# A nanobody against a Streptomyces dehydratase

The nanobody covers a helix, a strand and nearby loops on its target, a Streptomyces dehydratase. This surface mixes small nonpolar side chains with threonines, exposed backbone and a few charges.

Target sequence: MGQVLGTSADHRIDQERVDAFARVTGDDQWIHVDPGRARAAGGTIVHGHLLLSLIPVMSTEAFTVTDAVRTVNHRLDGVRFRAPVPTGEGVRGRFRLTGARPRVRDWYELVLGVEIELLDGPVVCRAVQTYLCALRT

Starting nanobody: QVKLQESGGGLVQPGGSLRLSCASSVPVTDMVKMGWYRQAPGKQRELVAGILRSGRTTYADSVKGRFTISRDDAKNTVFLQMNSLTTEDTAVYYCNANEIWGGEQLQYWGQGTQVTVSS

Here is the predicted structure of the unmutated complex.
């Protein structure tokens, strides 16, 4: 337990992606969507929740549960944002197995420590992702 | 219904080459990741090679430098070029695909194609 399962591909989060997330969520604070106004603060920054929204793609990239036909998002715990992510930077996710338990019938609970990091470091977000996996029979 | 169909397996002598194909019933660009696994008799299924939507590839240590995974989006096909084969490469090779659809992560497998490396 505690085994690193893998890391995702690199995901660059440019202003176009930040703006799209802002439009979809309504979180259009100037620090995210107004580069001119954000210039005094060093530029716009990526939403913390946008980082979390990448976990499903990142986990799919990082590892495969070969016996699972379907993996369902169940719970996200212990989220800590450690540093802002400047718009335009790349991030990747690192996934560590911290728990695995059978559930009812042919389901399995998978608990993952997640670290989202800038490509140069440091870690910018930590979380615990729990998935439920329907096993192949 | 996503369907994956492998082809290109067969009998080959040590040192020979084979090219496996995996035809997908849906655009391969819909998949976050595709790859090849293999299973020898009495062993667990193991990753051989993977390719992400971005084009980034990964390989098992035992096949690095000998095998190449590639993808042809126009043909909806993923390939595995296998060179310098040894008897230890004998296995059933399975195509694998992973997507995110409807808020779920879904995984698909082909039926497998036999590769036998023997003198």
């Amino acid at each position: 337990m505690g085994q690193v399962l893998g890391t995702s591909a690199d995901h660059r989060i440019d202003q176009e992606r930040v703006d799209a997330f802002a439009r979809v969520t309504g979180d259009d604070q100037w620090i995210h969507v107004d580069p001119g106004r954000a210039r005094a603060a060093g530029g716009t920054i990526v939403h913390g929740h946008l980082l979390l929204s990448l976990i499903p793609v990142m986990s799919t990239e990082a590892f495969t549960v070969t016996d699972a036909v379907r993996t369902v998002n169940h719970r996200l715990d212990g989220v800590r944002f450690r540093a802002p992510v400047p718009t335009g930077e790349g991030v990747r996710g690192r996934f560590r197995l911290t728990g695995a338990r059978p559930r009812v019938r042919d389901w399995y609970e998978l608990v993952l420590g997640v670290e989202i990091e800038l490509l140069d470091g440091p870690v910018v977000c930590r979380a615990v992702q729990t998935y439920l996996c329907a096993l192949r029979t | 219904q996503v369907k994956l169909q492998e082809s290109g397996g067969g009998l080959v002598q040590p040192g020979g080459s084979l090219r496996l194909s995996c035809a997908s019933s849906v655009p391969v660009t819909d998949m976050v990741k595709m790859g090849w696994y293999r299973q020898a008799p009495g062993k667990q299924r193991e990753l051989v090679a993977g390719i992400l939507r971005s084009g980034r590839t990964t390989y098992a240590d035992s096949v690095k430098g000998r095998f190449t995974i590639s993808r042809d989006d126009a043909k909806n096909t993923v390939f595995l070029q296998m060179n310098s084969l040894t008897t230890e490469d004998t296995a059933v090779y399975y195509c694998n695909a992973n997507e995110i659809w409807g808020g779920e992560q879904l995984q698909y497998w082909g039926q497998g194609t036999q590769v036998t490396v023997s003198s």

All structures and outcomes here are predicted rather than measured, and real binding may differ. Numbering runs sequentially along each chain, not by an antibody scheme. Each variant edits the parent sequence, the best nanobody so far, and is compared with it.

## Along the helix and strand

Q: What do K33Q in CDR1 and L52G in CDR2 do?

A: They are expected to hurt badly. In the parent sequence, K33 hydrogen-bonds to target T64 and the backbone of T60 and F63, while L52 rests against target A9 and E61. The variant cannot be placed reliably, perhaps because it lacks both lysine's charged donor and leucine's bulk.

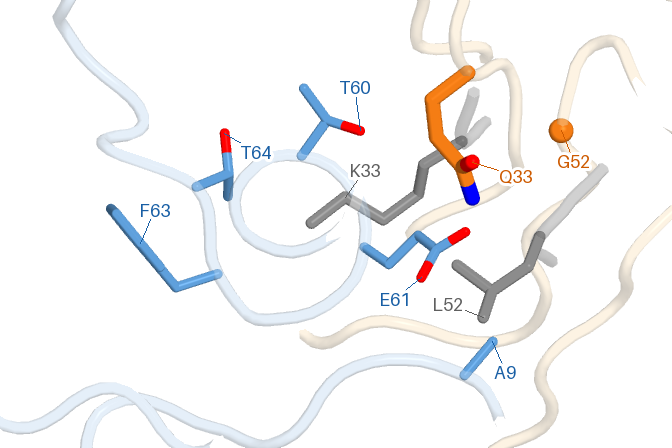
K33Q and L52G near target A9, T60, E61, F63 and T64, with old side chains gray, new ones orange and target residues blue. Dashes in these pictures mark polar contacts in a single prediction; some don't hold up in repeat predictions, and the text doesn't count them.

Q: How do E99R and L106W in CDR3 fare?

A: The predicted effect is strongly positive, and both are carried forward. L106 lies against target R70; the broader tryptophan also covers V69. Elsewhere, binder R56 and Q107 gain hydrogen bonds to the target backbone. Position 99 makes no lasting contact either way, so wider strand coverage is a plausible cause, though the charge reversal may contribute.

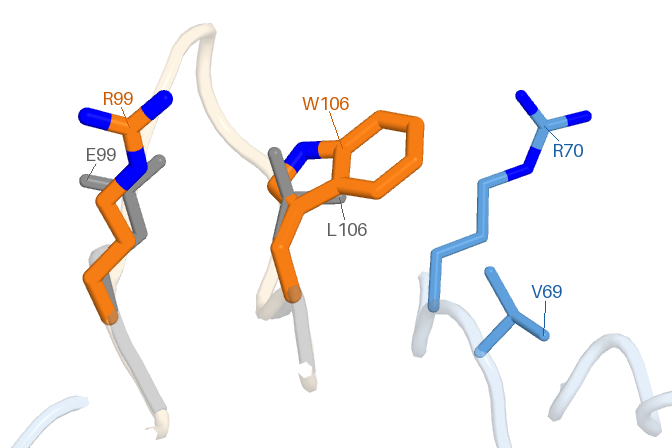
L106W and E99R with target V69 and R70.

Q: What about K33R with L52M?

A: This pair is expected to hurt greatly. No dependable binding geometry emerges. Although charge and hydrophobicity are preserved, the new shapes may fit poorly where K33 and L52 meet the end of the target helix.

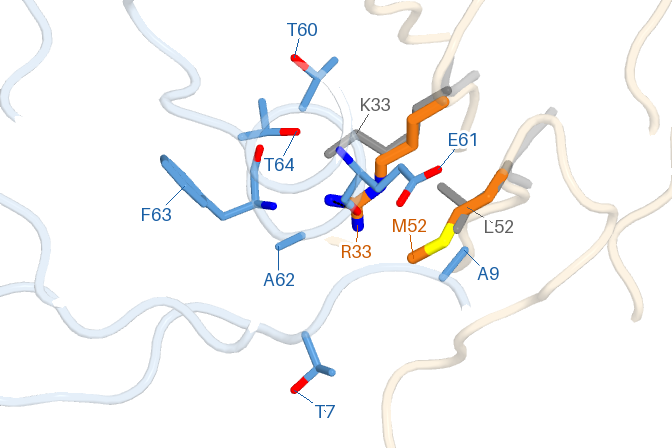
K33R and L52M near target A9, T60, E61 and T64.

Q: And V32H in CDR1 with L52T?

A: The predicted effect is sharply negative. V32 sits against target V57 and T60, where histidine may be too large or polar, and threonine offers target A9 and E61 less nonpolar surface than leucine. The variant's placement is too uncertain to check either idea.

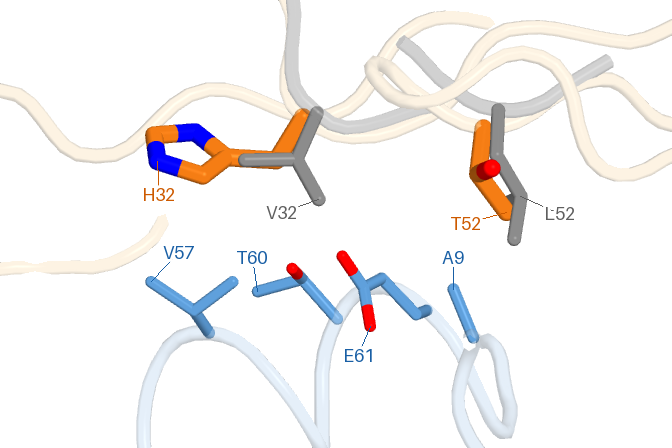
V32H and L52T with target A9, V57, T60 and E61.

## The CDR2 edge and the helix face

Q: What follows from R56K in CDR2 and W101K in CDR3?

A: Together they are expected to help, and both enter the parent sequence. R56 hydrogen-bonds to the backbone of target S8, whereas lysine only grazes T7, S8 and A9. Neither residue at 101 holds a steady contact, so the contacts leave this gain unexplained.

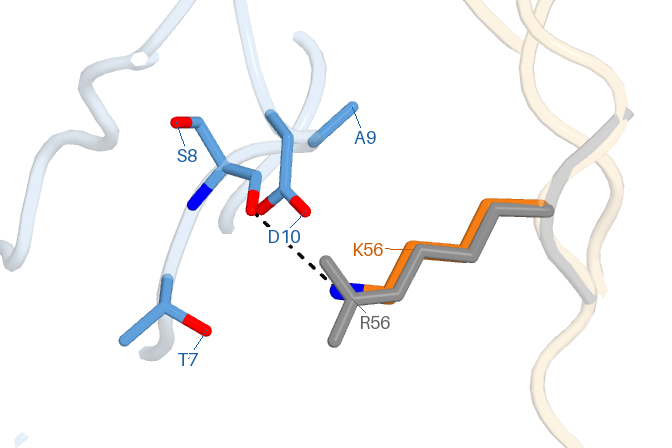
R56K beside target T7, S8, A9 and D10.

Q: What if K56R accompanies I100F in CDR3?

A: The combination is expected to hurt considerably. R56 forms a salt bridge with target D10, and phenylalanine meets target P56 and V57 as isoleucine does. However, binder Q105 loses hydrogen bonds to target S59 and Y131 and shifts its packing from T71 to T60. The larger ring may disturb CDR3.

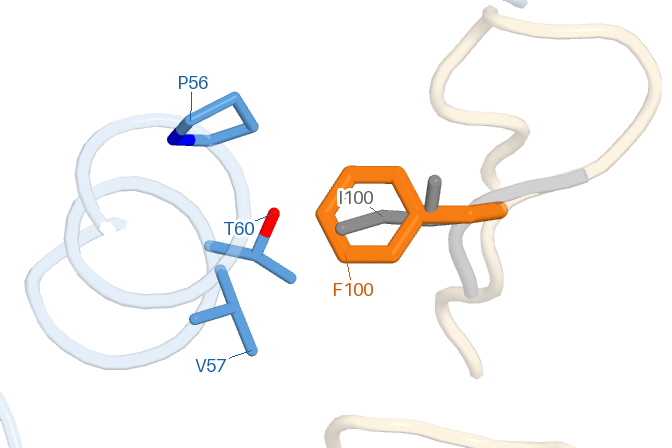
I100F with target P56, V57 and T60.

Q: How does CDR2 respond to L52I and S54Y?

A: The predicted effect is negative. Isoleucine only skims target A9 and E61, where leucine packs, and tyrosine loses serine's faint contact with A9. A looser fit along this edge may be responsible.

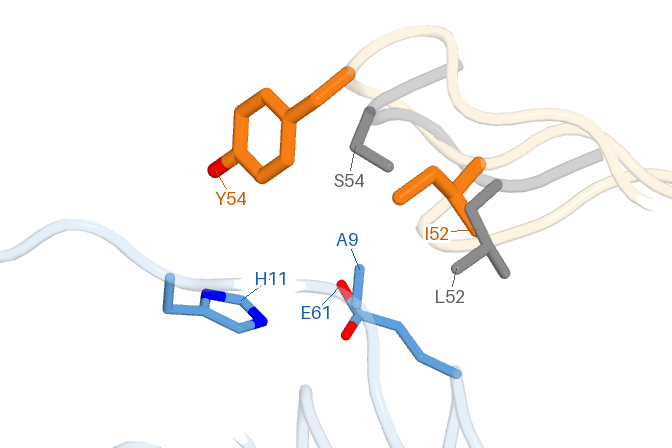
L52I and S54Y near target A9, H11 and E61.

Q: What comes of L52Q with K56R?

A: These edits are expected to hurt. Glutamine stays against target E61 and hydrogen-bonds to its backbone, but leaves A9. Arginine regains its bond to the target S8 backbone. The new bonds may not repay the cost of taking polar groups out of water.

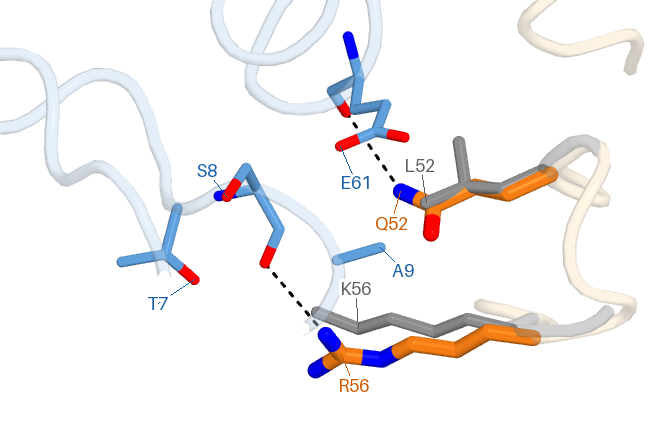
L52Q and K56R with target T7, S8, A9 and E61.

Q: And L52V with S54N?

A: The predicted effect is about neutral, so the parent sequence stays. Valine keeps contact with target E61 but not A9, while asparagine adds a hydrogen bond to the target D10 backbone. Binder K33 also settles against target E61. These gains and losses may cancel.

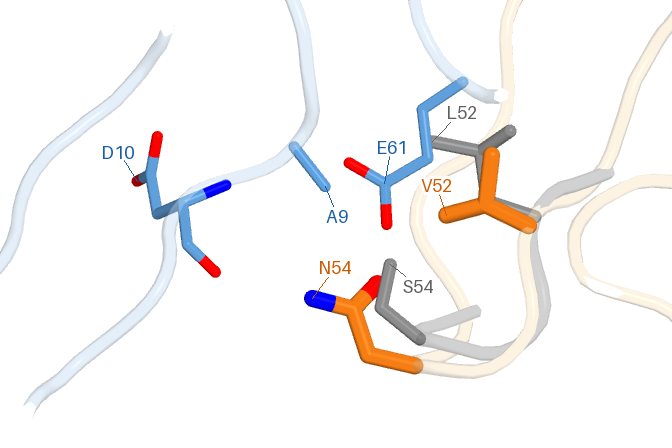
L52V and S54N beside target A9, D10 and E61.

## CDR3 and its neighboring loops

Q: What do N98L and I100L in CDR3 change?

A: They are expected to help, and both are kept. N98 scarcely reaches target T60 and T64, whereas leucine packs against both, plausibly using their methyl groups. L100 retains isoleucine's contacts with target P56 and V57. Binder Q105 trades its hydrogen bonds to target S59 and Y131 for one to T71, so those earlier bonds appear dispensable.

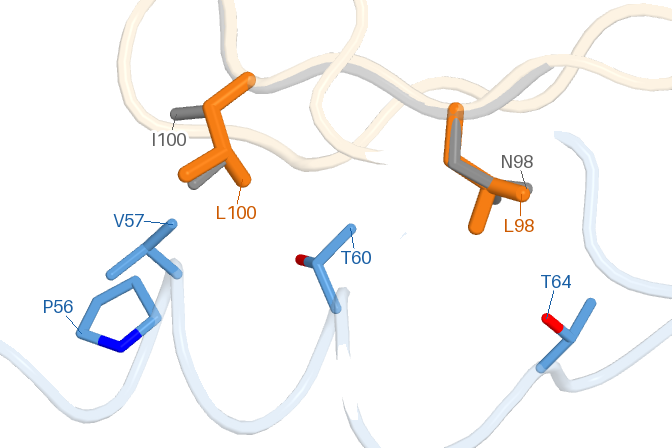
I100L and N98L with target P56, V57, T60 and T64.

Q: How do L98S and E104K, also in CDR3, compare?

A: Their predicted effect is strongly negative. In the parent sequence, E104 lies against target R70 and V72 and forms a salt bridge with R70. The variant has no reliable placement; lysine probably repels that arginine, and serine would give up leucine's packing on the threonines.

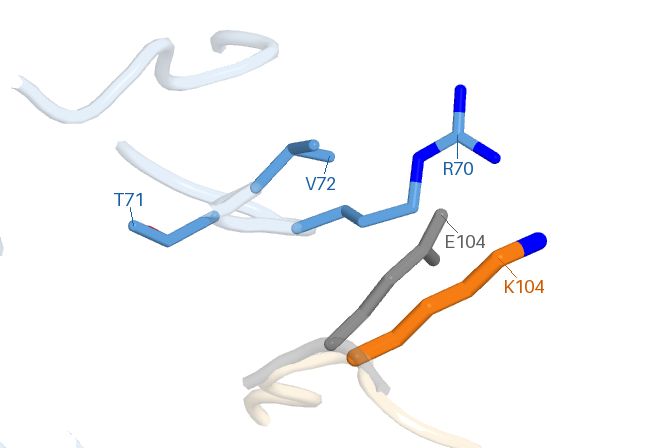
E104K laid onto the parent sequence's pose, near target R70, T71 and V72.

Q: What happens with V32R and L100H?

A: The pair is expected to hurt severely. Arginine merely brushes target P56 and V57, and histidine finds no steady contact. The nanobody shifts, and its K33 loses hydrogen bonds to target F63 and T64. This nonpolar part of the helix seems better suited to valine and leucine.

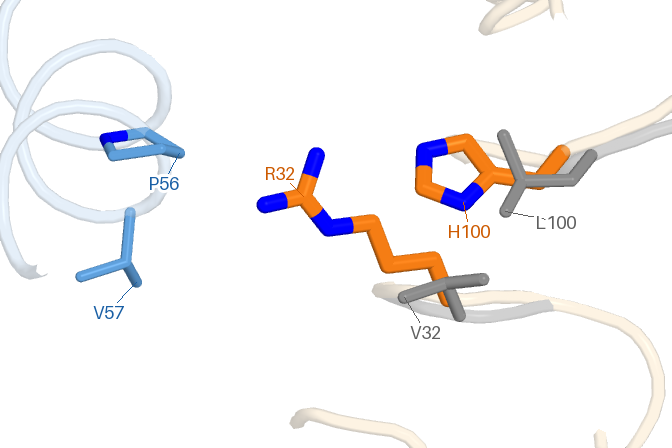
V32R and L100H near target P56 and V57, with the old binder laid onto the new pose.

Q: What about L52P with E104D?

A: A large negative effect is predicted. Aspartate preserves the packing and the salt bridge to target R70, but proline loses target A9 and E61. Binder V32 also leaves the helix, and K33 loses its bond to target F63. Proline may distort CDR2 and its neighbors, despite new framework hydrogen bonds from Y37 and W109.

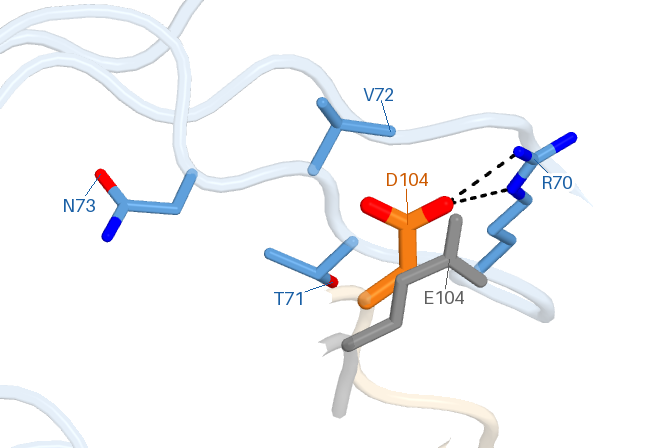
E104D with target R70, T71, V72 and N73.

Q: How does L52F fare with E104L?

A: This variant is expected to hurt a great deal. Its position on the target is unresolved. Leucine cannot form the salt bridge to target R70, and phenylalanine may crowd target A9 and E61.

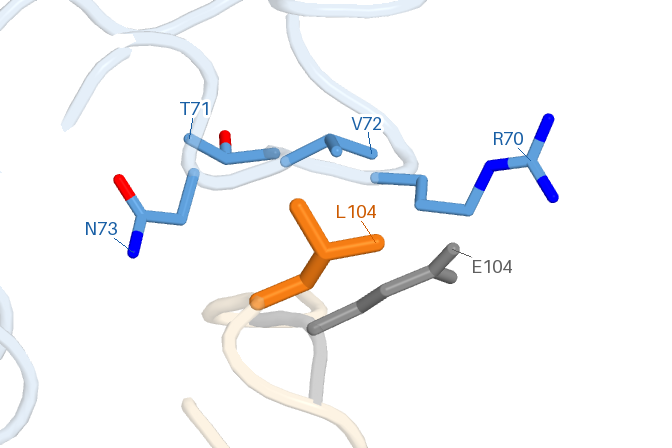
E104L laid onto the parent sequence's pose, beside target R70 and V72.

Q: And L52F with its CDR2 neighbor R53F?

A: The predicted effect is heavily negative. Again no trustworthy complex emerges, even with E104 intact. R53 only grazes target V57 in the parent sequence, which casts suspicion on the ring at 52, although neither edit is tested alone.

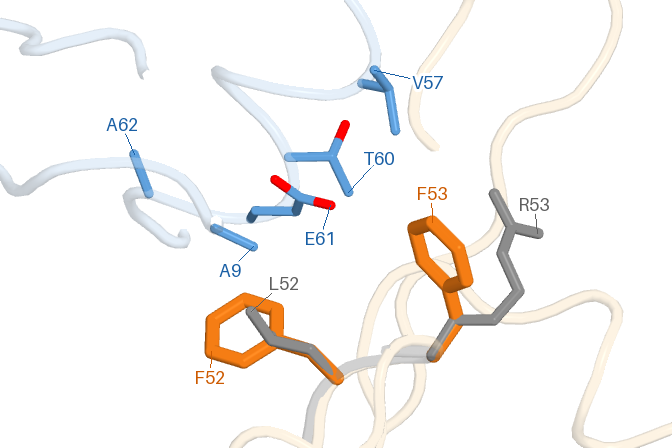
L52F and R53F laid onto the parent sequence's pose, near target A9, V57 and E61.

## The whole interface

The best design carries R56K, N98L, E99R, I100L, W101K and L106W, which together are expected to help greatly relative to the start.

Final nanobody: QVKLQESGGGLVQPGGSLRLSCASSVPVTDMVKMGWYRQAPGKQRELVAGILRSGKTTYADSVKGRFTISRDDAKNTVFLQMNSLTTEDTAVYYCNALRLKGGEQWQYWGQGTQVTVSS

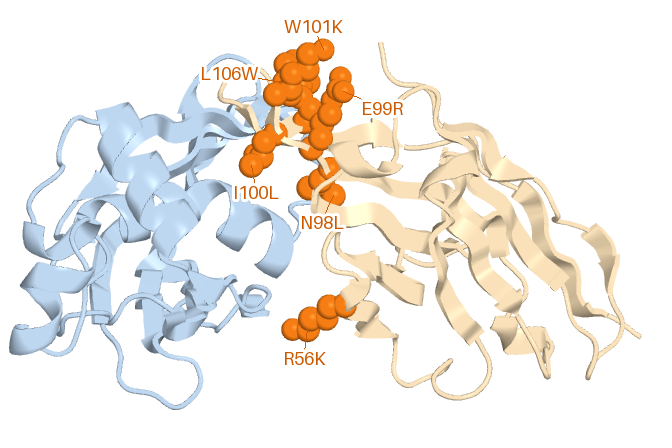
The final complex, with the target pale blue, the binder pale orange and side chains that differ from the start as orange spheres.

The predictions favor aliphatic side chains at binder positions 32, 98 and 100, covering target P56, V57, T60 and T64, with lysine at 33 bonding to backbone at the helix end. Along the strand, they favor an acid at 104 facing target R70, and tryptophan at 106 across target V69 and R70. Binder Q105 and Q107 pair backbone to backbone with that strand, while framework Y37 and W109 rest on target T66; these four are never varied.

Leucine remains the preferred choice at 52, matched only by valine alongside S54N. The predictions discourage glycine, proline or an aromatic ring there, bulky or polar replacements at 32 and 100, replacing K33, and removing the negative charge at 104. Because every edit comes paired with another, these preferences for single positions remain inferences.